The target was an Archease domain-containing protein.

Target sequence: MGCVYCLCKGLSNDPLRRFLNMPHRQLDHTADLCFEVTAGSYPELLGEALCAMTEWIGPEWKNSAVERPFRIEAPDRVALLVDLLNEALALSQIYREAYGALSIRSSGEEFIEGAFLGRAISGARNEIKAVTWHGAKVEQRADGSWLAILLMDI

Starting minibinder sequence: MTDFQIFLDNLLKSFEKEFKKLKELEEKEEFLLKVHRFLTELGKIVRKMSEENQDFYHFSTTEFMQKPYKKL

Structure prediction before any mutation:
């Protein structure tokens, strides 16, 4: 058994659709939390999105400052942003930290590496389970500014 | 329940069972990071399959991580 996800072979009737736990047309993302984020550049957009997410979470800050390295590889700017934020969520939960900024050591169109900058926390007011891939958008507007639309699973 | 959903459910239950055996904070953190890395790679594969089949996928690799945070 070399392939768990062989969809085109019909090993199961539609494992991705059933993994979503409902038919496609019955999934409604309008009831979730939605962020609209703008910035003057894509790197700034990443930082603004992280800040917005962290503000919603409302961490109870402790004094210990932290840096958590990351490296994200993804096929496009939407995937990079979504995967970056989900990395922040995971590391935050693992280490009981929250991050208000990031520093970028290097980046390209399909990767970004650097560190999340934040502090240890003792708790949080709100919970975000995930940043969803479906419905997420990143675009550069005519005036050169950047816009992201993000859907959060709460 | 599909074969994939059954596989994933059993895998997550196994992770939870092993996690509960750990006592030290550092062991818990190391285990959760390994689980996160594994689920991240799995999610990339599932996302790619979803795009090929014109279905949308909401699976989040962080869903498992939510449980340990609430317990801590």
């Amino acid at each position: 058994m070399g392939c768990v996800y062989c969809l085109c072979k019909g090993l199961s009737n539609d494992p991705l659709r059933r993994f979503l736990n409902m038919p496609h047309r019955q999934l409604d993302h309008t009831a979730d939390l939605c962020f609209e984020v703008t910035a003057g550049s894509y790197p700034e957009l990443l930082g603004e999105a992280l800040c917005a997410m962290t503000e919603w979470i409302g961490p109870e800050w402790k004094n210990s400052a932290v840096e958590r390295p990351f490296r994200i590889e993804a096929p496009d700017r939407v995937a990079l942003l979504v995967d970056l934020l989900n990395e922040a969520l995971a590391l935050s939960q693992i280490y009981r930290e929250a991050y208000g900024a990031l520093s970028i050591r290097s980046s390209g169109e399909e990767f970004i590496e650097g560190a999340f900058l934040g502090r240890a926390i003792s708790g949080a007011r709100n919970e975000i389970k995930a940043v969803t891939w479906h419905g997420a958008k990143v675009e550069q507007r005519a005036d050169g500014s950047w816009l992201a639309i993000l859907l959060m699973d709460i | 329940m599909t074969d994939f959903q059954i596989f994933l459910d059993n895998l997550l239950k196994s992770f939870e069972k092993e996690f509960k055996k750990l006592k030290e904070l550092e062991e818990k953190e190391e285990f959760l990071l390994k689980v996160h890395r594994f689920l991240t790679e799995l999610g990339k594969i599932v996302r790619k399959m979803s795009e090929e089949n014109q279905d949308f996928y909401h699976f989040s690799t962080t869903e498992f991580m939510q449980k340990p945070y609430k317990k801590l």

The structures and binding effects described here, however plausible, were computed rather than measured.

## Variant 1: Phe59→Tyr

Phe59→Tyr left predicted binding about unchanged. In binder helix 3, Phe59 had no consistent partner, whereas tyrosine rested against target Gln26. The pose shifted and binder Thr62 picked up target Ala130, but the added contacts brought no clear benefit. The starting design remained the template, the best design so far and the basis for the next variant.

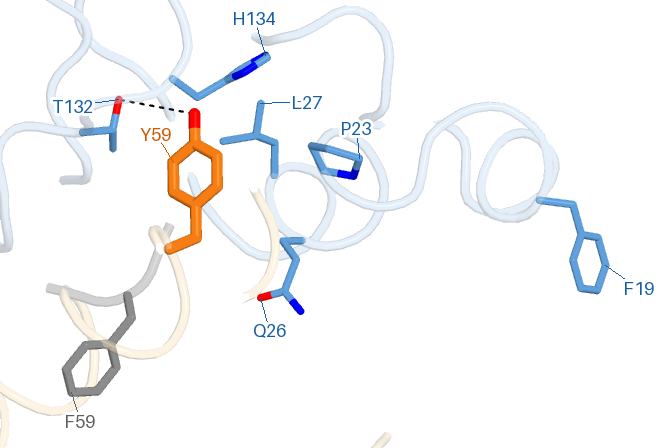
Phe59→Tyr near target Gln26, Thr132 and His134, with the old side chain gray, the new one orange and target residues blue. Each close-up shows one of several predicted models, with close polar atoms joined by dashes; only those that persist from model to model count as bonds in the text.

## Variant 2: Asp55→Gln

Asp55→Gln came out as an upgrade to predicted binding. Neither side chain at this helix 3 position held a contact with the target, so direct interactions did not explain the gain. The pose shifted, possibly in response to the loss of a negative charge. This variant became the template.

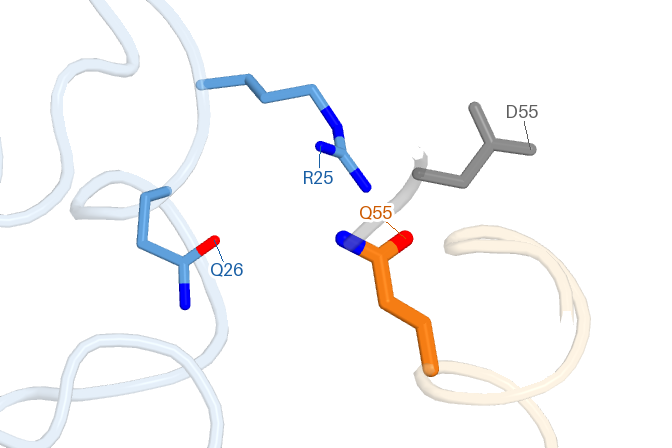
Asp55→Gln near target Arg25 and Gln26, with the old binder overlaid on the new pose.

## Variant 3: Leu33→Phe

Set against the template, the Leu33→Phe variant was predicted to be a far weaker binder. Leu33 in helix 2 had nestled against target Ile94, and with phenylalanine the binder could not be placed reliably. Since both residues are hydrophobic, the problem was probably the size and rigid shape of the ring.

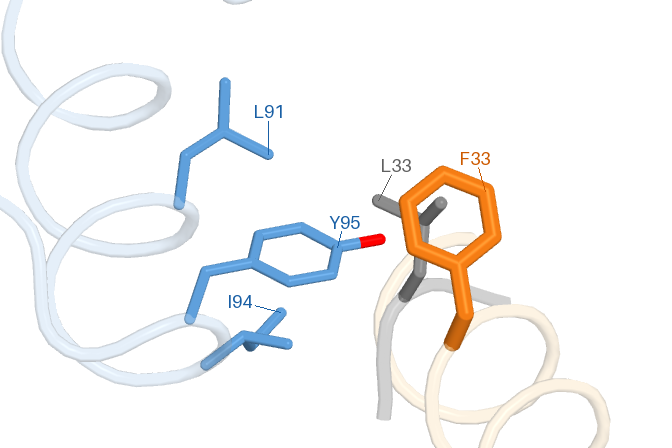
Leu33→Phe overlaid on the template's pose, near target Leu91, Ile94 and Tyr95.

## Variant 4: Gln55→Tyr

The Gln55→Tyr mutant looked like a large step backward in predicted binding. Like glutamine, tyrosine made no lasting contact from this helix 3 site, and the pose moved again. Position 55 thus influenced the outcome in a way its contacts did not explain. The template kept Gln55.

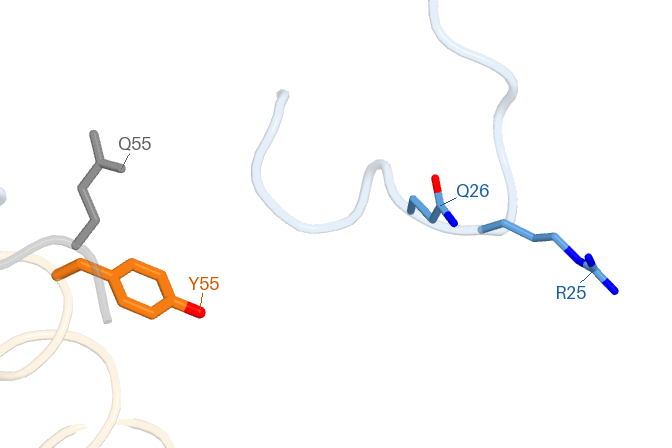
Gln55→Tyr near target Arg25 and Gln26.

## Variant 5: Tyr69→Gln

Put simply, Tyr69→Gln was predicted to make the binder stick less tightly. Tyr69, late in helix 3, had lain against target Gln93 and Ile94. Glutamine held neither, and the binder adopted a different pose. A flexible polar side chain was probably a poor substitute for the ring's nonpolar surface.

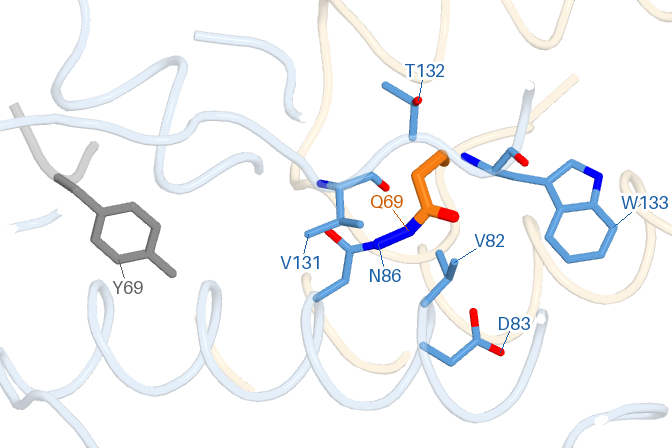
Tyr69→Gln with target Val82, Asp83, Asn86 and Trp133, the old binder overlaid on the new pose.

## Variant 6: Positions 25, 29, 54 and 58

Leu25→Trp + Glu29→Trp + Gln54→Thr + His58→Asn greatly weakened predicted binding. In helix 2, Leu25 had touched target Arg96, while Glu29 had formed a salt bridge to that arginine and leaned on target Ile94 and Tyr95. In helix 3, Gln54 had grazed target Trp133 and His134, and His58 had contacted target Thr132 and hydrogen-bonded to Asp153.

The variant had no dependable pose. Crowding by two tryptophans or loss of the histidine's contacts could have been responsible, but no single mutation could be blamed.

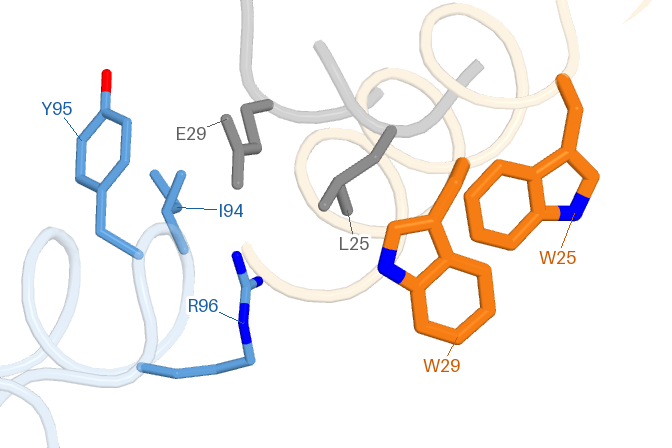
Leu25→Trp + Glu29→Trp overlaid on the template's pose, near target Ile94, Tyr95 and Arg96.

## Variant 7: His36→Phe

His36→Phe amounted to a severe downgrade in modelled binding. From helix 2, His36 had sat against target Glu87 and Ala90 and hydrogen-bonded to the glutamate. With phenylalanine, the binder's placement became uncertain. The new ring had no hydrogen-bond donor to offer the carboxylate, which suggested that aromatic character alone was insufficient here.

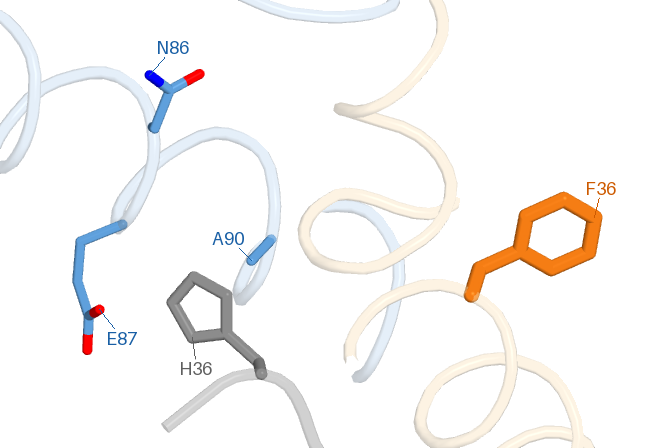
His36→Phe overlaid on the template's pose, near target Asn86, Glu87 and Ala90.

## Variant 8: Gln54→Phe

Compared with the template, the Gln54→Phe variant was computed to be a much weaker binder. Gln54 in helix 3 had only brushed target Trp133 and His134, whereas phenylalanine settled against Trp133. Binder Gln66 also gained a hydrogen bond to the backbone of target Lys129. However, binder His58 lost both its contact with target Thr132 and its hydrogen bond to Asp153, losses that may have outweighed the gains.

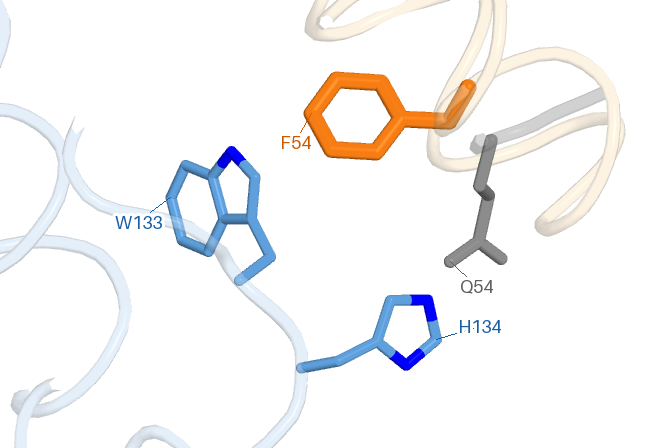
Gln54→Phe beside target Trp133 and His134.

## Variant 9: Tyr69→Thr

In the predictions, the Tyr69→Thr mutant looked like a step backward. Threonine gave up the tyrosine's contacts with target Gln93 and Ile94, and the binder took a different pose. Together with the glutamine result, this suggested that the helix 3 site needed more nonpolar bulk than either replacement supplied.

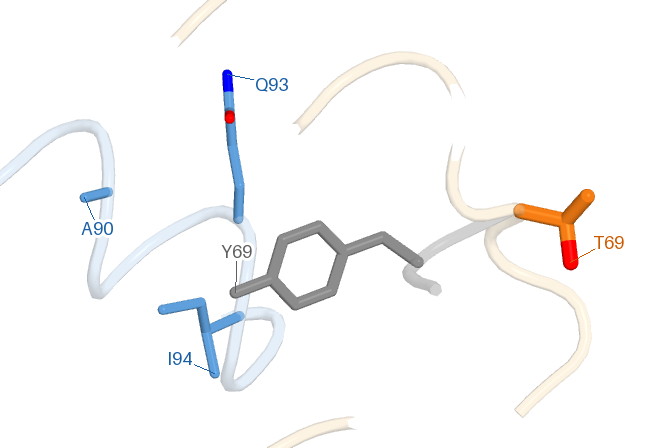
Tyr69→Thr near target Ala90, Gln93 and Ile94.

## Variant 10: Positions 25, 32, 47 and 65

Leu25→Asp + Leu32→Asp + Arg47→Val + Met65→Gln made the modelled binder stick far less tightly. In helix 2, Leu25 had contacted target Arg96, Leu32 had contacted target Ile94, and Arg47 had paired with target Asp83 while lying against Trp133. Met65 in helix 3 had just reached target Gln93.

No convincing complex emerged for the variant. Placing a charge beside a hydrophobic residue and removing a salt bridge were both plausible causes, though the four mutations were not tested separately.

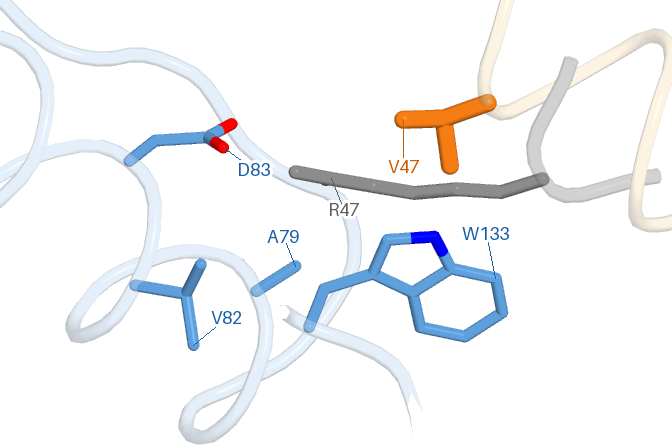
Arg47→Val overlaid on the template's pose, near target Ala79, Val82, Asp83 and Trp133.

## Variant 11: Arg37→Pro

Arg37→Pro sharply weakened predicted binding. Arg37 had formed a salt bridge with target Glu87, and the proline variant could not be positioned with confidence. Proline removed the positive charge and, lacking a backbone amide hydrogen, may also have distorted the middle of helix 2.

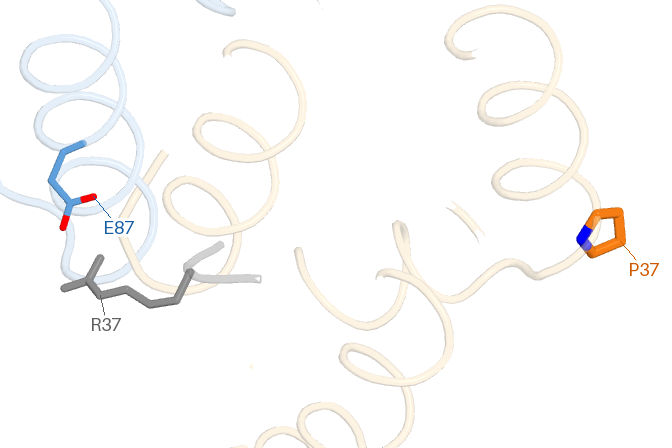
Arg37→Pro overlaid on the template's pose, beside target Glu87.

## Variant 12: Tyr69→Ile

Tyr69→Ile was an upgrade to computed binding. Isoleucine preserved the helix 3 contacts with target Gln93 and Ile94. As the pose shifted, binder Leu72 also reached target Ile94, while binder Gln66 lost a hydrogen bond to target Glu127. The results at position 69 pointed to a need for a sizeable hydrophobic side chain, with no requirement for a ring. This variant, carrying Gln55 and Ile69, became the template.

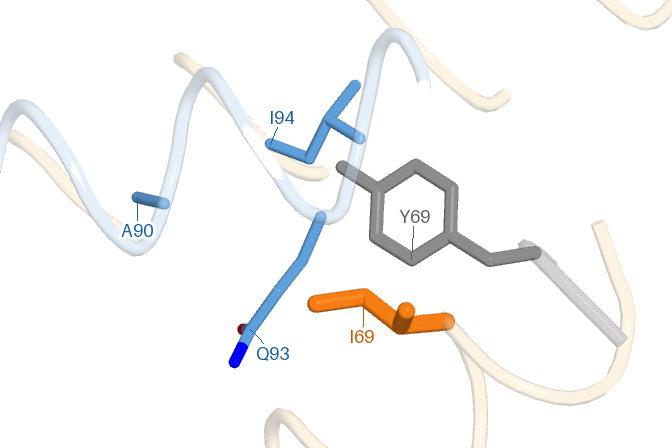
Tyr69→Ile near target Ala90, Gln93 and Ile94.

## Variant 13: Lys44→Asn

Against the new template, the Lys44→Asn variant was a far weaker binder in the predictions. Lys44 had extended from helix 2 to hydrogen-bond with the backbone of target Glu73. With asparagine, no reliable pose was found. It may have been too short to span that gap, and the lost positive charge could also have mattered.

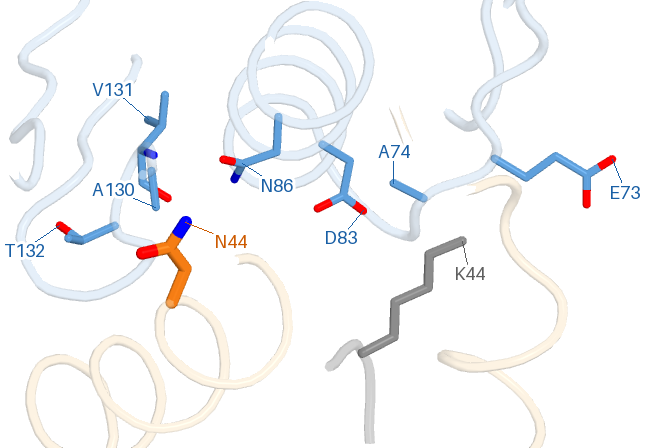
Lys44→Asn overlaid on the template's pose, near target Glu73, Ala74, Asp83 and Asn86.

## Variant 14: Leu32→Pro

The Leu32→Pro mutant looked like a major setback for predicted binding. Leu32 had been among the side chains surrounding target Ile94, and the variant's position on the target was unresolved. Proline probably both reduced that hydrophobic contact and disturbed helix 2.

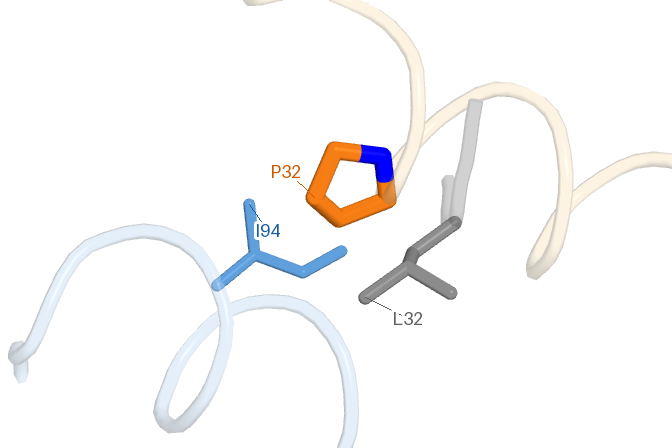
Leu32→Pro beside target Ile94.

## Variant 15: Gln66→Leu

In short, Gln66→Leu was predicted to loosen the binder's hold. Gln66 in helix 3 had rested on target Lys129, while leucine, in a shifted pose, touched target Gln93 and Glu127 as well. The broader contact did not help, perhaps because a purely nonpolar side chain suited these polar and charged neighbours poorly.

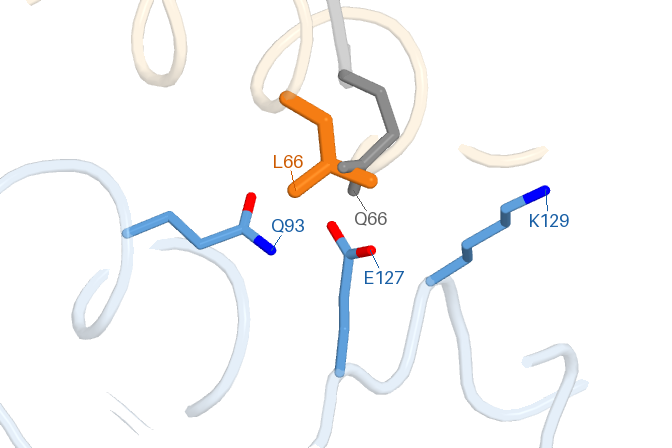
Gln66→Leu near target Gln93, Glu127 and Lys129.

## Variant 16: Positions 8, 29, 43 and 62

Leu8→Tyr + Glu29→Gln + Gly43→Ser + Thr62→Val strengthened predicted binding. Position 8 in helix 1 had no regular target contact before or after. In helix 2, Gln29 retained the glutamate's contacts with target Ile94 and Tyr95 and added a hydrogen bond to the Ile94 backbone. Ser43 lightly touched target Asp83, where glycine had lacked a steady partner. In helix 3, Val62 met target Lys129 as threonine had, and binder His58 lost its contact with target Thr132.

Unlike glutamate, glutamine can donate a hydrogen bond to a backbone carbonyl. That may have contributed, but the gain could only be assigned to the set. All four mutations were carried forward.

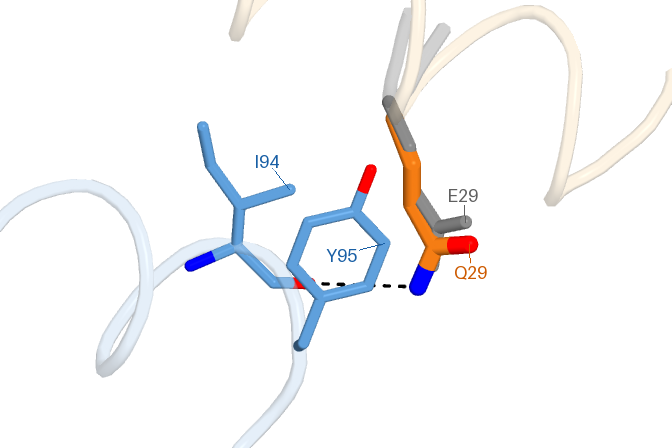
Glu29→Gln beside target Ile94 and Tyr95.

## The final design

Variant 16 was the best design overall and was predicted to bind far better than the starting minibinder. It carried Leu8→Tyr + Glu29→Gln + Gly43→Ser + Asp55→Gln + Thr62→Val + Tyr69→Ile.

Final sequence: MTDFQIFYDNLLKSFEKEFKKLKELEEKQEFLLKVHRFLTELSKIVRKMSEENQQFYHFSTVEFMQKPIKKL

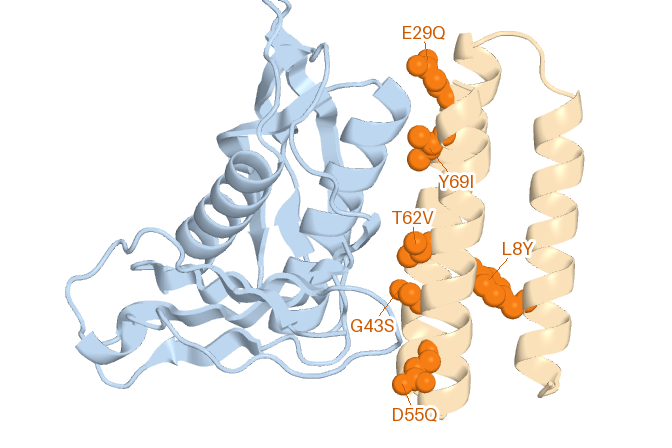
The final complex, with the target pale blue, the binder pale orange and side chains that differ from the start as orange spheres.

## What the target wanted

The predictions favored aliphatic side chains around target Leu91, Gln93 and Ile94, supplied by binder Leu32, Leu33, Ile69 and Leu72, with Gln29 bonding to the adjoining target backbone. Further along helix 2, they favored hydrogen-bond donors and positive charges: His36 and Arg37 for target Glu87, Arg47 for target Asp83, and the long Lys44 for the backbone of target Glu73. In helix 3, the preferred design kept His58 bonded to target Asp153, with Val62 and polar Gln66 against target Lys129.

The predictions disfavored proline in helix 2, phenylalanine at binder positions 33, 36 and 54, asparagine at 44, leucine at 66, and glutamine or threonine at 69. At position 55 they preferred glutamine to aspartate or tyrosine, despite the absence of a steady contact. Added contacts alone were a poor guide to predicted improvement, particularly when existing hydrogen bonds were lost in exchange for a bulky ring.